# Minibinder designs against CbiX

The target was the bacterial cobalamin biosynthesis protein CbiX.

Target sequence: MKAILILAHGSREKETLETLHKVTDMTKVQLPEVLIETAYMEFCDINLEKGLDMLIEKGADDITVVPYFLFEGIHIREDIPGEIKEYLEKHPGIKVTLGNTLGADPRLADVLADRIREAL

Starting binder sequence: NPHDEEIMPIIRFFAAILQAILAELEKSDTPDAKRFAGAIREILAIYEKIEAVYAAGGDEEGQKLLDRLYYEFDKKMQQFIAQVIVDLEELRNQ

Computed backbone of the complex, before any changes:
Amino acid sequence: MKAILILAHGSREKETLETLHKVTDMTKVQLPEVLIETAYMEFCDINLEKGLDMLIEKGADDITVVPYFLFEGIHIREDIPGEIKEYLEKHPGIKVTLGNTLGADPRLADVLADRIREAL
Amino acid sequence: NPHDEEIMPIIRFFAAILQAILAELEKSDTPDAKRFAGAIREILAIYEKIEAVYAAGGDEEGQKLLDRLYYEFDKKMQQFIAQVIVDLEELRNQ
């Protein structure tokens, strides 16, 4: 079964984490037929390994990790691929692929402009 | 570093947007405008450090600092964007 793991930064601040989780929930609402879990790079119990474990427990065997990041910094380029490789060595029979970062998407600029116009 | 050439245009894209928005927010005294201006200044401070380190050229220590600043910029930017999205959704439901 195919599944998605959204990977976000994480936060020590509860309100920031709740806000990030609300946004990923909006994504899940748009894709109700897709198994989606959210994991965090830091400061949260659900890290990459635990997020992958949760999806496998739900029957996933073909997982795409989608970074909720703007660009491929060193962590997305090196650290996460290394962690995926180590995970796959321990879990033969599953496939894990790292998806694309968000990039300079003009829709992100539109969202910022809309909200700021209301604050003026 | 060739990865810098992929990353810097994305950072500059968002920085330019934030700089333009900040100029408009600074004309307003509303509590929301002040709050957003503060958040934007924090992100732009990271951006200014990124440009300074990038312009200085790369030894190993400079590249480590730049990679750390990239991560902080991405994180702060995403947290800000997430808050903007949630704010807009809440306004739509009022």

Every structure here was modelled, and every verdict on binding was predicted from those models rather than measured.

Design 1. The swap was Phe36 to Leu in binder helix 2, where the ring had rested on target Arg115, Ile116 and Ala119. This design outperformed the start in silico and became the running best. Leu36 touched only target Arg115, while binder Leu91 reached target Glu118 and the backbone of binder Lys75 hydrogen-bonded to target His9. The smaller side chain may have let the binder settle differently.

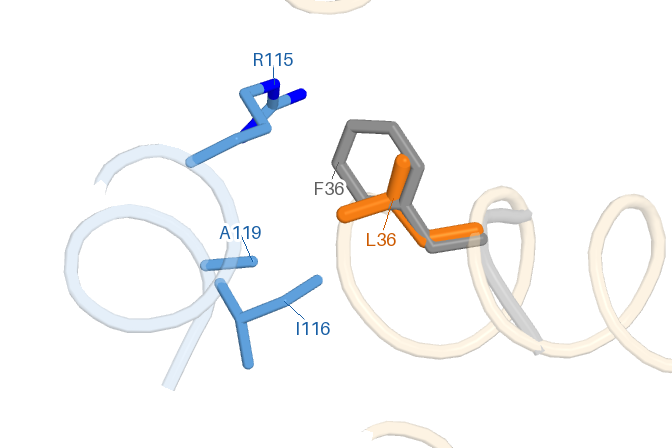
Phe36 to Leu beside target Arg115, Ile116 and Ala119, with the old side chain gray, the new one orange and target residues blue. Here and below, any dashes link polar atoms that lie close in one sampled model; the text counts only contacts that most of the models share.

Design 2. Ile7 to Val in binder helix 1 was paired with Phe80 to Tyr in helix 3. The isoleucine had touched target Phe71 and Glu72, and the phenylalanine target Leu112. Predicted affinity was lower than for the running best, and neither swap was kept. Val7 no longer reached target Glu72, while Tyr80 stayed on Leu112. Either the shorter reach or a hydroxyl near a nonpolar surface could have been responsible.

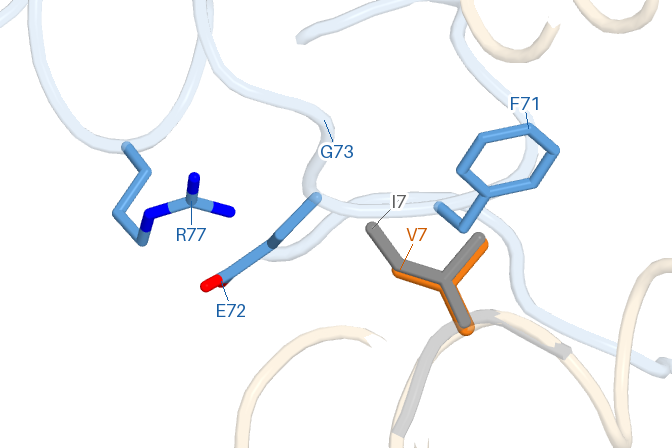
Ile7 to Val, with target Phe71, Glu72, Gly73 and Arg77.

Design 3. Binder helix 1 took Phe13 to Ile and Ile17 to Lys, at positions that had covered target Ala104 and Ala109, respectively. The pair was expected to hurt and was dropped. Both new residues kept those partners, although binder Ile10 lost target Gly103. These small nonpolar target residues may have been poorly served by the loss of a ring or the arrival of a charge.

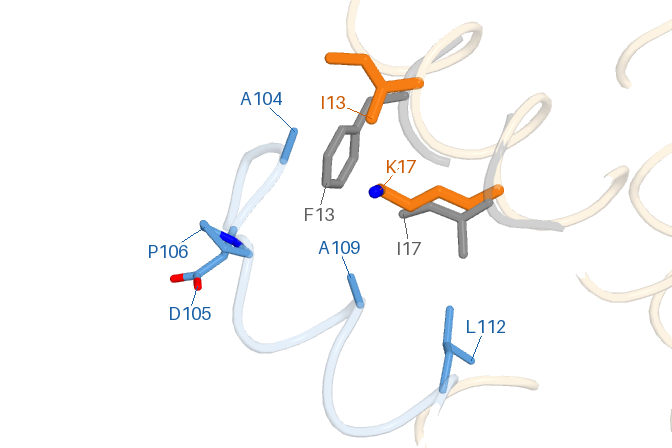
Phe13 to Ile and Ile17 to Lys, near target Ala104 and Ala109.

Design 4. Tyr70 to Ile and Asp74 to Asn both fell in binder helix 3. The tyrosine had leaned on target Phe71, and the aspartate had hydrogen-bonded to target His9 and the backbone of Leu70 and Phe71. The design underperformed the running best by a wide margin in silico. Ile70 still touched target Phe71, and Asn74 kept the backbone bonds but lost target His9 and Phe69. A carboxylate probably suited this cluster of hydrogen-bond donors better than an amide, though the missing ring may also have mattered.

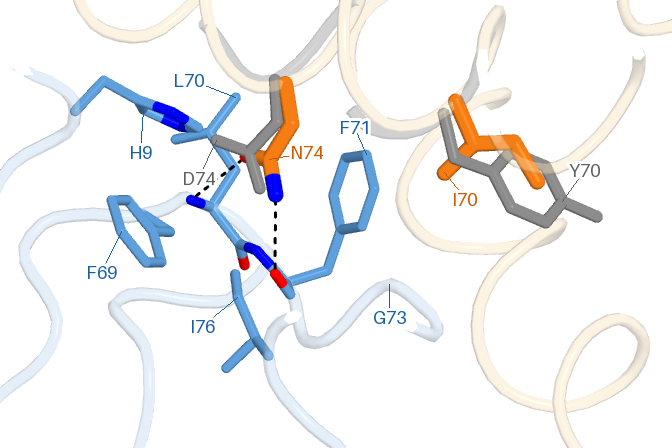
Asp74 to Asn and Tyr70 to Ile, with target His9, Phe69, Leu70 and Phe71.

Design 5. The swaps were His3 to Gln in binder helix 1 and Val84 to Glu in helix 3. The histidine had hydrogen-bonded to target Arg77, and the valine had nestled among target Val111, Leu112 and Arg115. Predicted affinity was much lower, so the running best stood. Gln3 touched target Arg77 without the bond, and Glu84 formed a salt bridge to target Arg115 but left Val111 and Leu112. The new charge pair probably could not repay those losses.

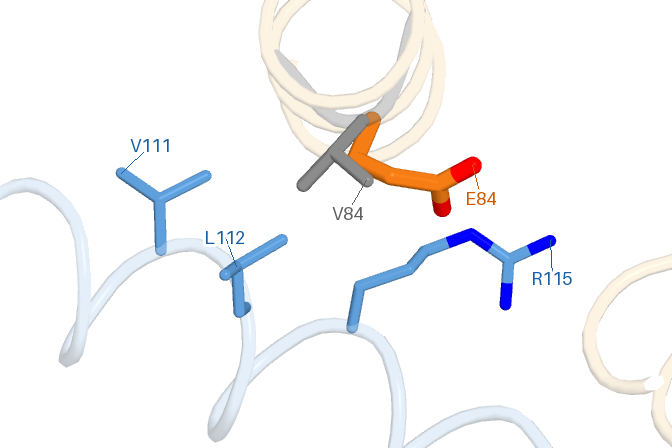
Val84 to Glu, with target Val111, Leu112 and Arg115.

Design 6. Asp74 to Ile, alone, replaced the binder helix 3 residue that had bonded to target His9 and the backbone of Leu70 and Phe71. It was expected to hurt severely and was not kept. The binder could not be placed reliably, leaving its new contacts unknown. An isoleucine side chain cannot accept hydrogen bonds, which likely left the target's polar groups without a partner.

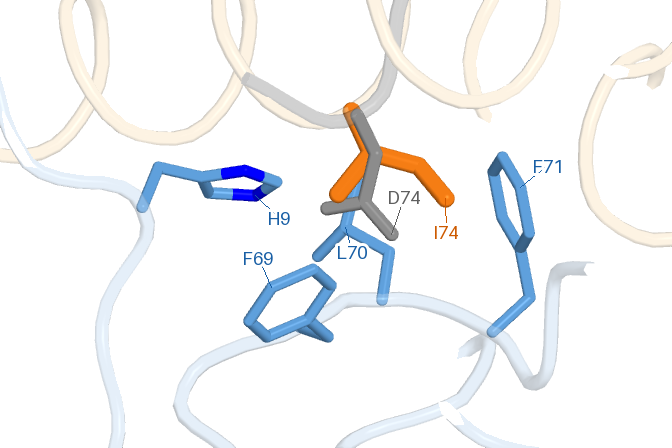
Asp74 to Ile, laid onto the earlier design's pose, with target His9, Phe69, Leu70 and Phe71.

Design 7. Thr30 to Ile, in a binder loop, accompanied Asp74 to Trp in helix 3. The threonine had hydrogen-bonded to the backbone of target Ala119, and the aspartate to target His9, Leu70 and Phe71. In silico, this design greatly underperformed the running best. No dependable model of the complex emerged. Losing the carboxylate was a plausible cause, since design 6 had suffered similarly from a swap at that position alone.

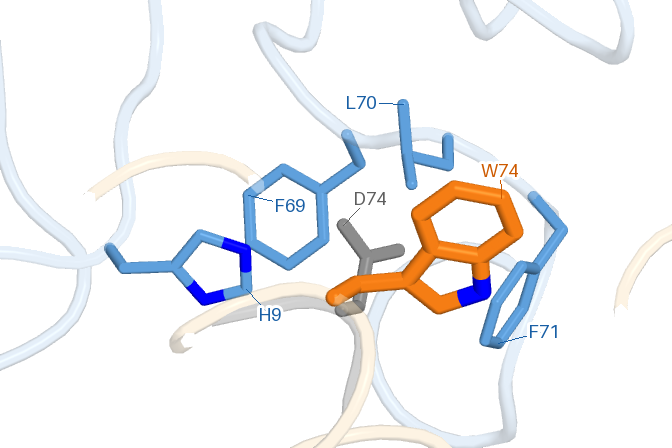
Asp74 to Trp, overlaid on the earlier design's pose, with target His9, Phe69, Leu70 and Phe71.

Design 8. Ile85 to Pro changed a residue in binder helix 3 that had lain against target Val23 and Met26. Predicted affinity fell far below that of the running best, and how the binder would sit was uncertain. Proline lacks the backbone NH that a helix needs, so it may have distorted the helix as well as removing hydrophobic contact.

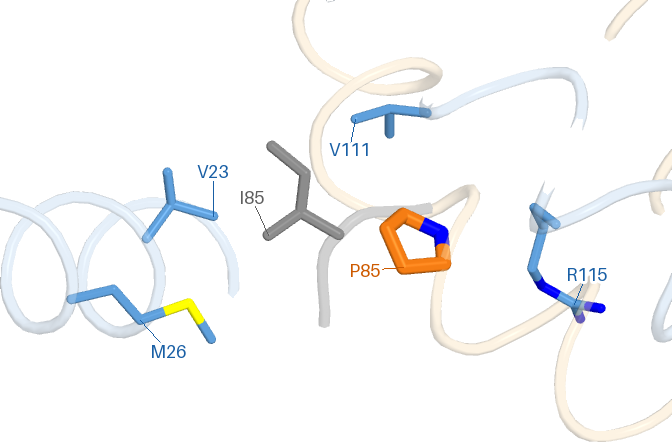
Ile85 to Pro, placed on the earlier design's pose, near target Val23 and Met26.

Design 9. The swap Phe14 to Trp enlarged a ring on binder helix 1 that had touched target Leu70, Ala104 and Leu108. The design underperformed in silico and was set aside. Trp14 kept those partners, added target Ala109 and Leu112, and hydrogen-bonded to the backbone of Gly103, while binder Ile17 lost target Ala109. The contacts did not readily explain the result, although crowding was possible.

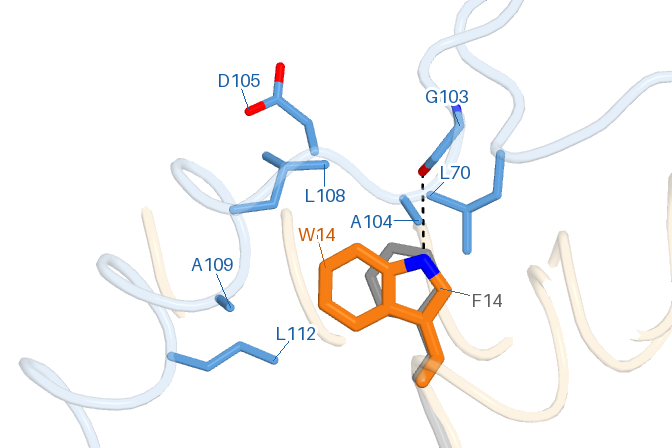
Phe14 to Trp, among target Leu70, Gly103, Ala104, Leu108, Ala109 and Leu112.

Design 10. His3 to Tyr and Ile7 to Tyr sat a turn apart on binder helix 1. The histidine had bonded to target Arg77, and the isoleucine had touched target Phe71 and Glu72. Together they were expected to hurt greatly, and neither was retained. Tyr3 lost its position's hydrogen bond, while Tyr7 made new ones to target Arg77 and the Glu72 backbone. Binder helix 3 gave up contacts with target His9, Phe69 and Leu70, suggesting that the bulkier rings had shifted the fit.

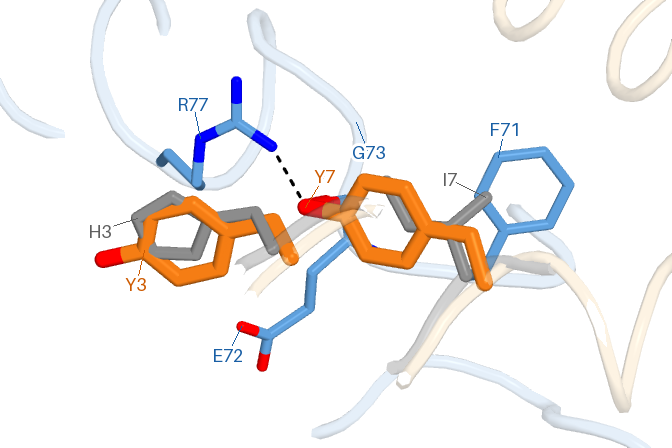
Ile7 to Tyr and His3 to Tyr, with target Phe71, Glu72, Gly73 and Arg77.

Design 11. Phe14 to Ile removed the binder helix 1 ring from between target Leu70, Ala104 and Leu108. Against the running best, predicted affinity was lower. Ile14 reached only target Leu70, and binder Glu6 came close to the like-charged target Glu72. Taken with design 9, this suggested that phenylalanine had about the size and shape the space allowed.

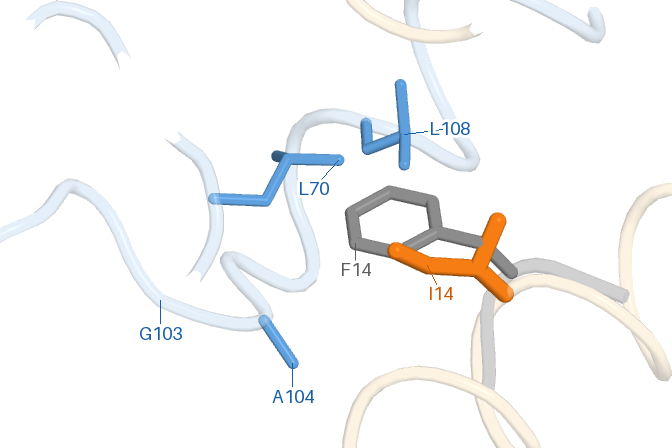
Phe14 to Ile, with target Leu70, Gly103, Ala104 and Leu108.

Design 12. In binder helix 3, Tyr71 to Asn replaced a ring that had touched target His9, Phe69 and His75 and hydrogen-bonded to Glu42. Predicted affinity was about the same, and the running best kept its tyrosine. Asn71 bonded to target His75. Binder Lys75 lost its salt bridge to target Glu42, while binder Asp67 gained one to target Arg77, so gains and losses may have cancelled.

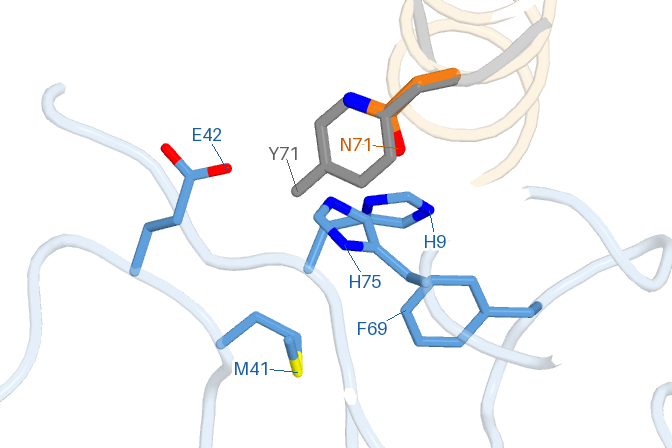
Tyr71 to Asn, with target His9, Glu42, Phe69 and His75.

Design 13. Glu24 to Asn in binder helix 1 came with Thr30 to Ile in the following loop. The glutamate had touched target Leu120, and the threonine had bonded to the backbone of target Ala119. The design roughly matched the running best in silico and was not carried forward. Both new residues merely grazed the target, implying that these peripheral contacts contributed little.

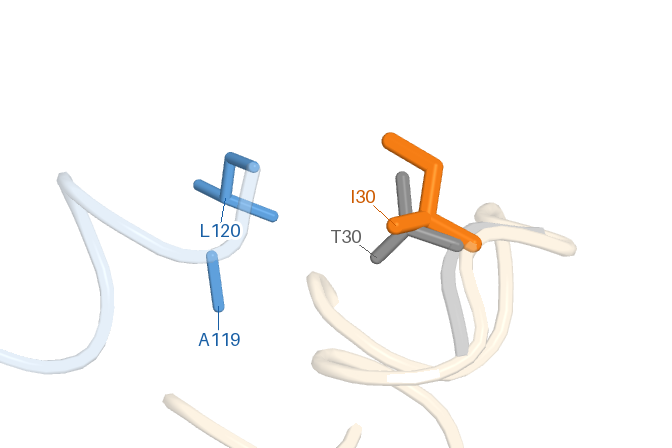
Thr30 to Ile, beside target Ala119 and Leu120.

Design 14. Ile21 to Leu moved the branch point of a binder helix 1 side chain that had faced target Leu112 and Ile116. The swap was expected to help, and it joined the running best. Leu21 kept both partners and added target Ala113, while binder Phe13, Ser28 and Leu36 picked up target Asp105, Leu120 and Ile116, respectively. Leucine's shape probably allowed a closer fit along this target helix.

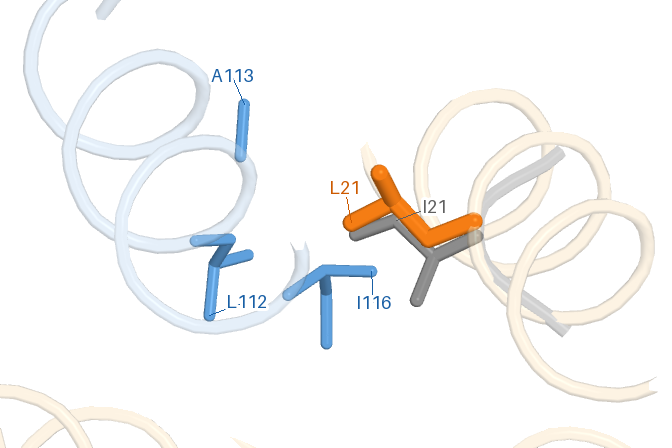
Ile21 to Leu, with target Leu112, Ala113 and Ile116.

Design 15. Binder helix 3 received Asp74 to Val and Gln78 to Trp. The aspartate had bonded to target His9, Leu70 and Phe71, while the glutamine had touched target His9 and Leu70 and bonded to the Tyr68 backbone. Predicted affinity dropped steeply, and both swaps were discarded. The model gave no trustworthy placement. The result fitted the earlier losses of the carboxylate, though tryptophan's bulk could have contributed.

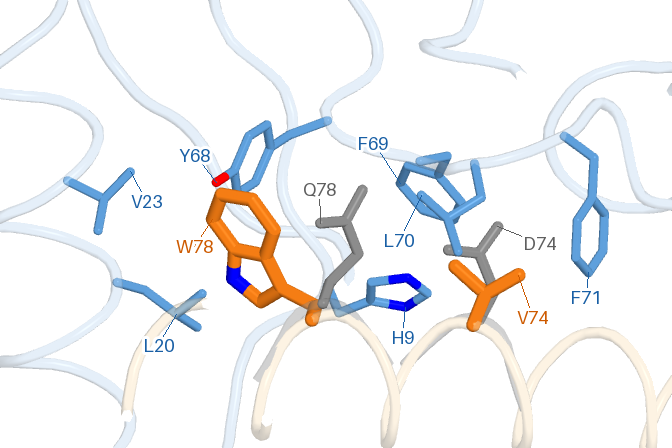
Gln78 to Trp and Asp74 to Val, laid onto the earlier design's pose, with target His9, Tyr68, Leu70 and Phe71.

Design 16. Ala82 to Leu and Asp87 to Trp both added bulk to binder helix 3. The alanine had touched target Leu20, and the aspartate had formed a salt bridge with target Arg115. This design underperformed the running best heavily in silico. Leu82 added target Val23, and Trp87 lay on target Arg115 and Glu118 without the salt bridge. Binder Phe14, Leu21 and Ser28 each lost contact area, so either wedging or the missing charge could have been at fault.

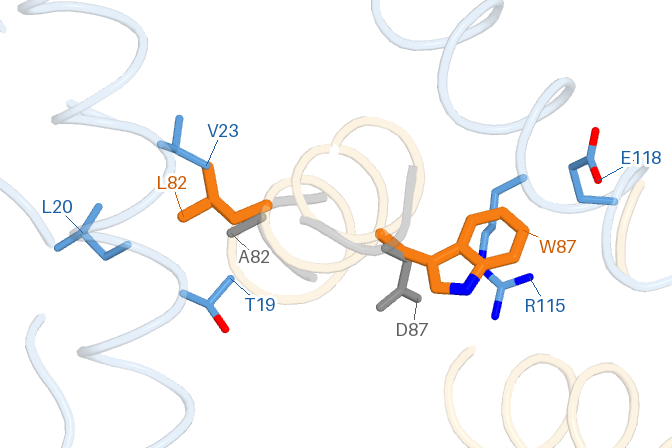
Ala82 to Leu and Asp87 to Trp, with target Leu20, Val23, Arg115 and Glu118.

Design 17. Gln78 to Thr was combined with Asp87 to Glu in binder helix 3. The glutamine had contacted target His9, Tyr68 and Leu70, and the aspartate had paired with target Arg115. Predicted affinity was higher, making this the running best. Thr78 sat against target Tyr68, Phe69 and Leu70 and bonded to Tyr68 through its own backbone, while Glu87 preserved the salt bridge. Binder Phe73, Met77 and Gln79 gained target Leu70, Leu112 and Gly10, respectively. The helix may have seated more closely, but neither swap could be credited alone.

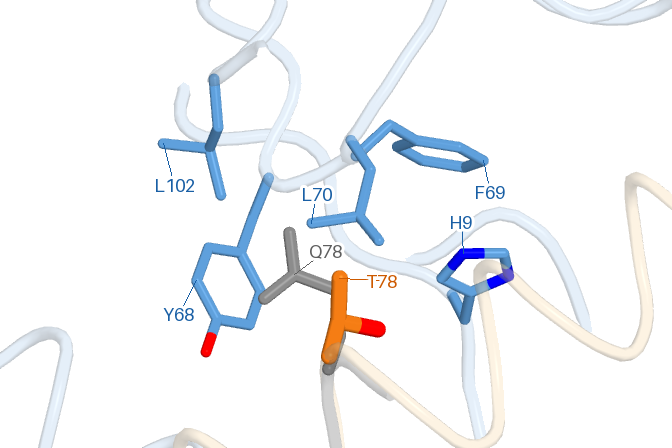
Gln78 to Thr, with target His9, Tyr68, Phe69 and Leu70.

Design 18. The swaps were Leu21 to Ile in binder helix 1 and Phe73 to Gly in helix 3. The leucine had touched target Leu112, Ala113 and Ile116, and the phenylalanine target Leu70 and Phe71. The combination was expected to hurt, leaving the running best unchanged. Ile21 lost target Ala113, and Gly73 made no consistent contact with the target. Reversing design 14 likely cost something, and glycine may also have loosened the helix.

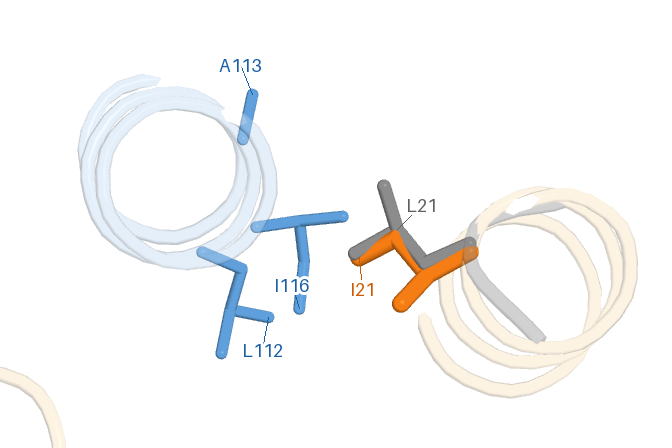
Leu21 to Ile, with target Leu112, Ala113 and Ile116.

Design 17 was the best overall, with far higher predicted affinity than the start and a confidently modelled interface. It carried Ile21 to Leu, Phe36 to Leu, Gln78 to Thr and Asp87 to Glu.

Final binder sequence: NPHDEEIMPIIRFFAAILQALLAELEKSDTPDAKRLAGAIREILAIYEKIEAVYAAGGDEEGQKLLDRLYYEFDKKMTQFIAQVIVELEELRNQ

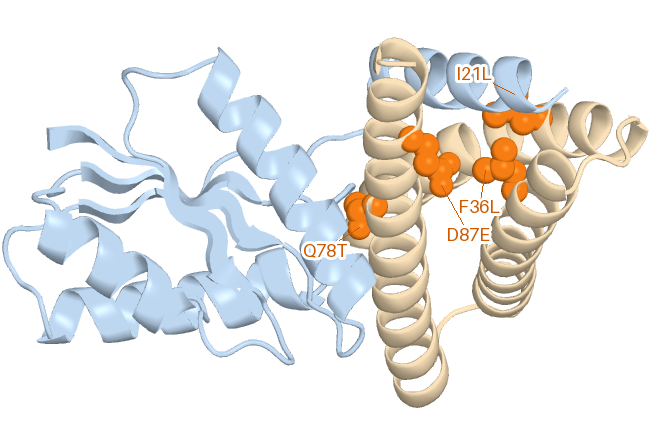
The whole final complex, with the target pale blue, the binder pale orange and side chains that differ from the start as orange spheres.

Above all, the predictions favored aspartate at binder position 74, bonding to target His9 and the backbone of Leu70 and Phe71. Every design without it fared much worse. They also favored hydrophobic side chains of fitting size on the binder: Phe14 against target Leu70 and Leu108, Leu21 along target Leu112 to Ile116, and Leu36 beside target Arg115. Paired swaps suggested, less firmly, a compact residue at binder position 78, a nonpolar one at 84 and an acid at 87 facing target Arg115.

Binder positions 24, 30 and 71 tolerated the swaps in designs 12 and 13. The predictions disfavored proline in place of binder Ile85, a larger or smaller residue at 14, and added bulk at the pairs 3 and 7 or 82 and 87. Extra contacts alone did not ensure higher predicted affinity, and the favored swaps were modest changes of shape that preserved each position's chemistry.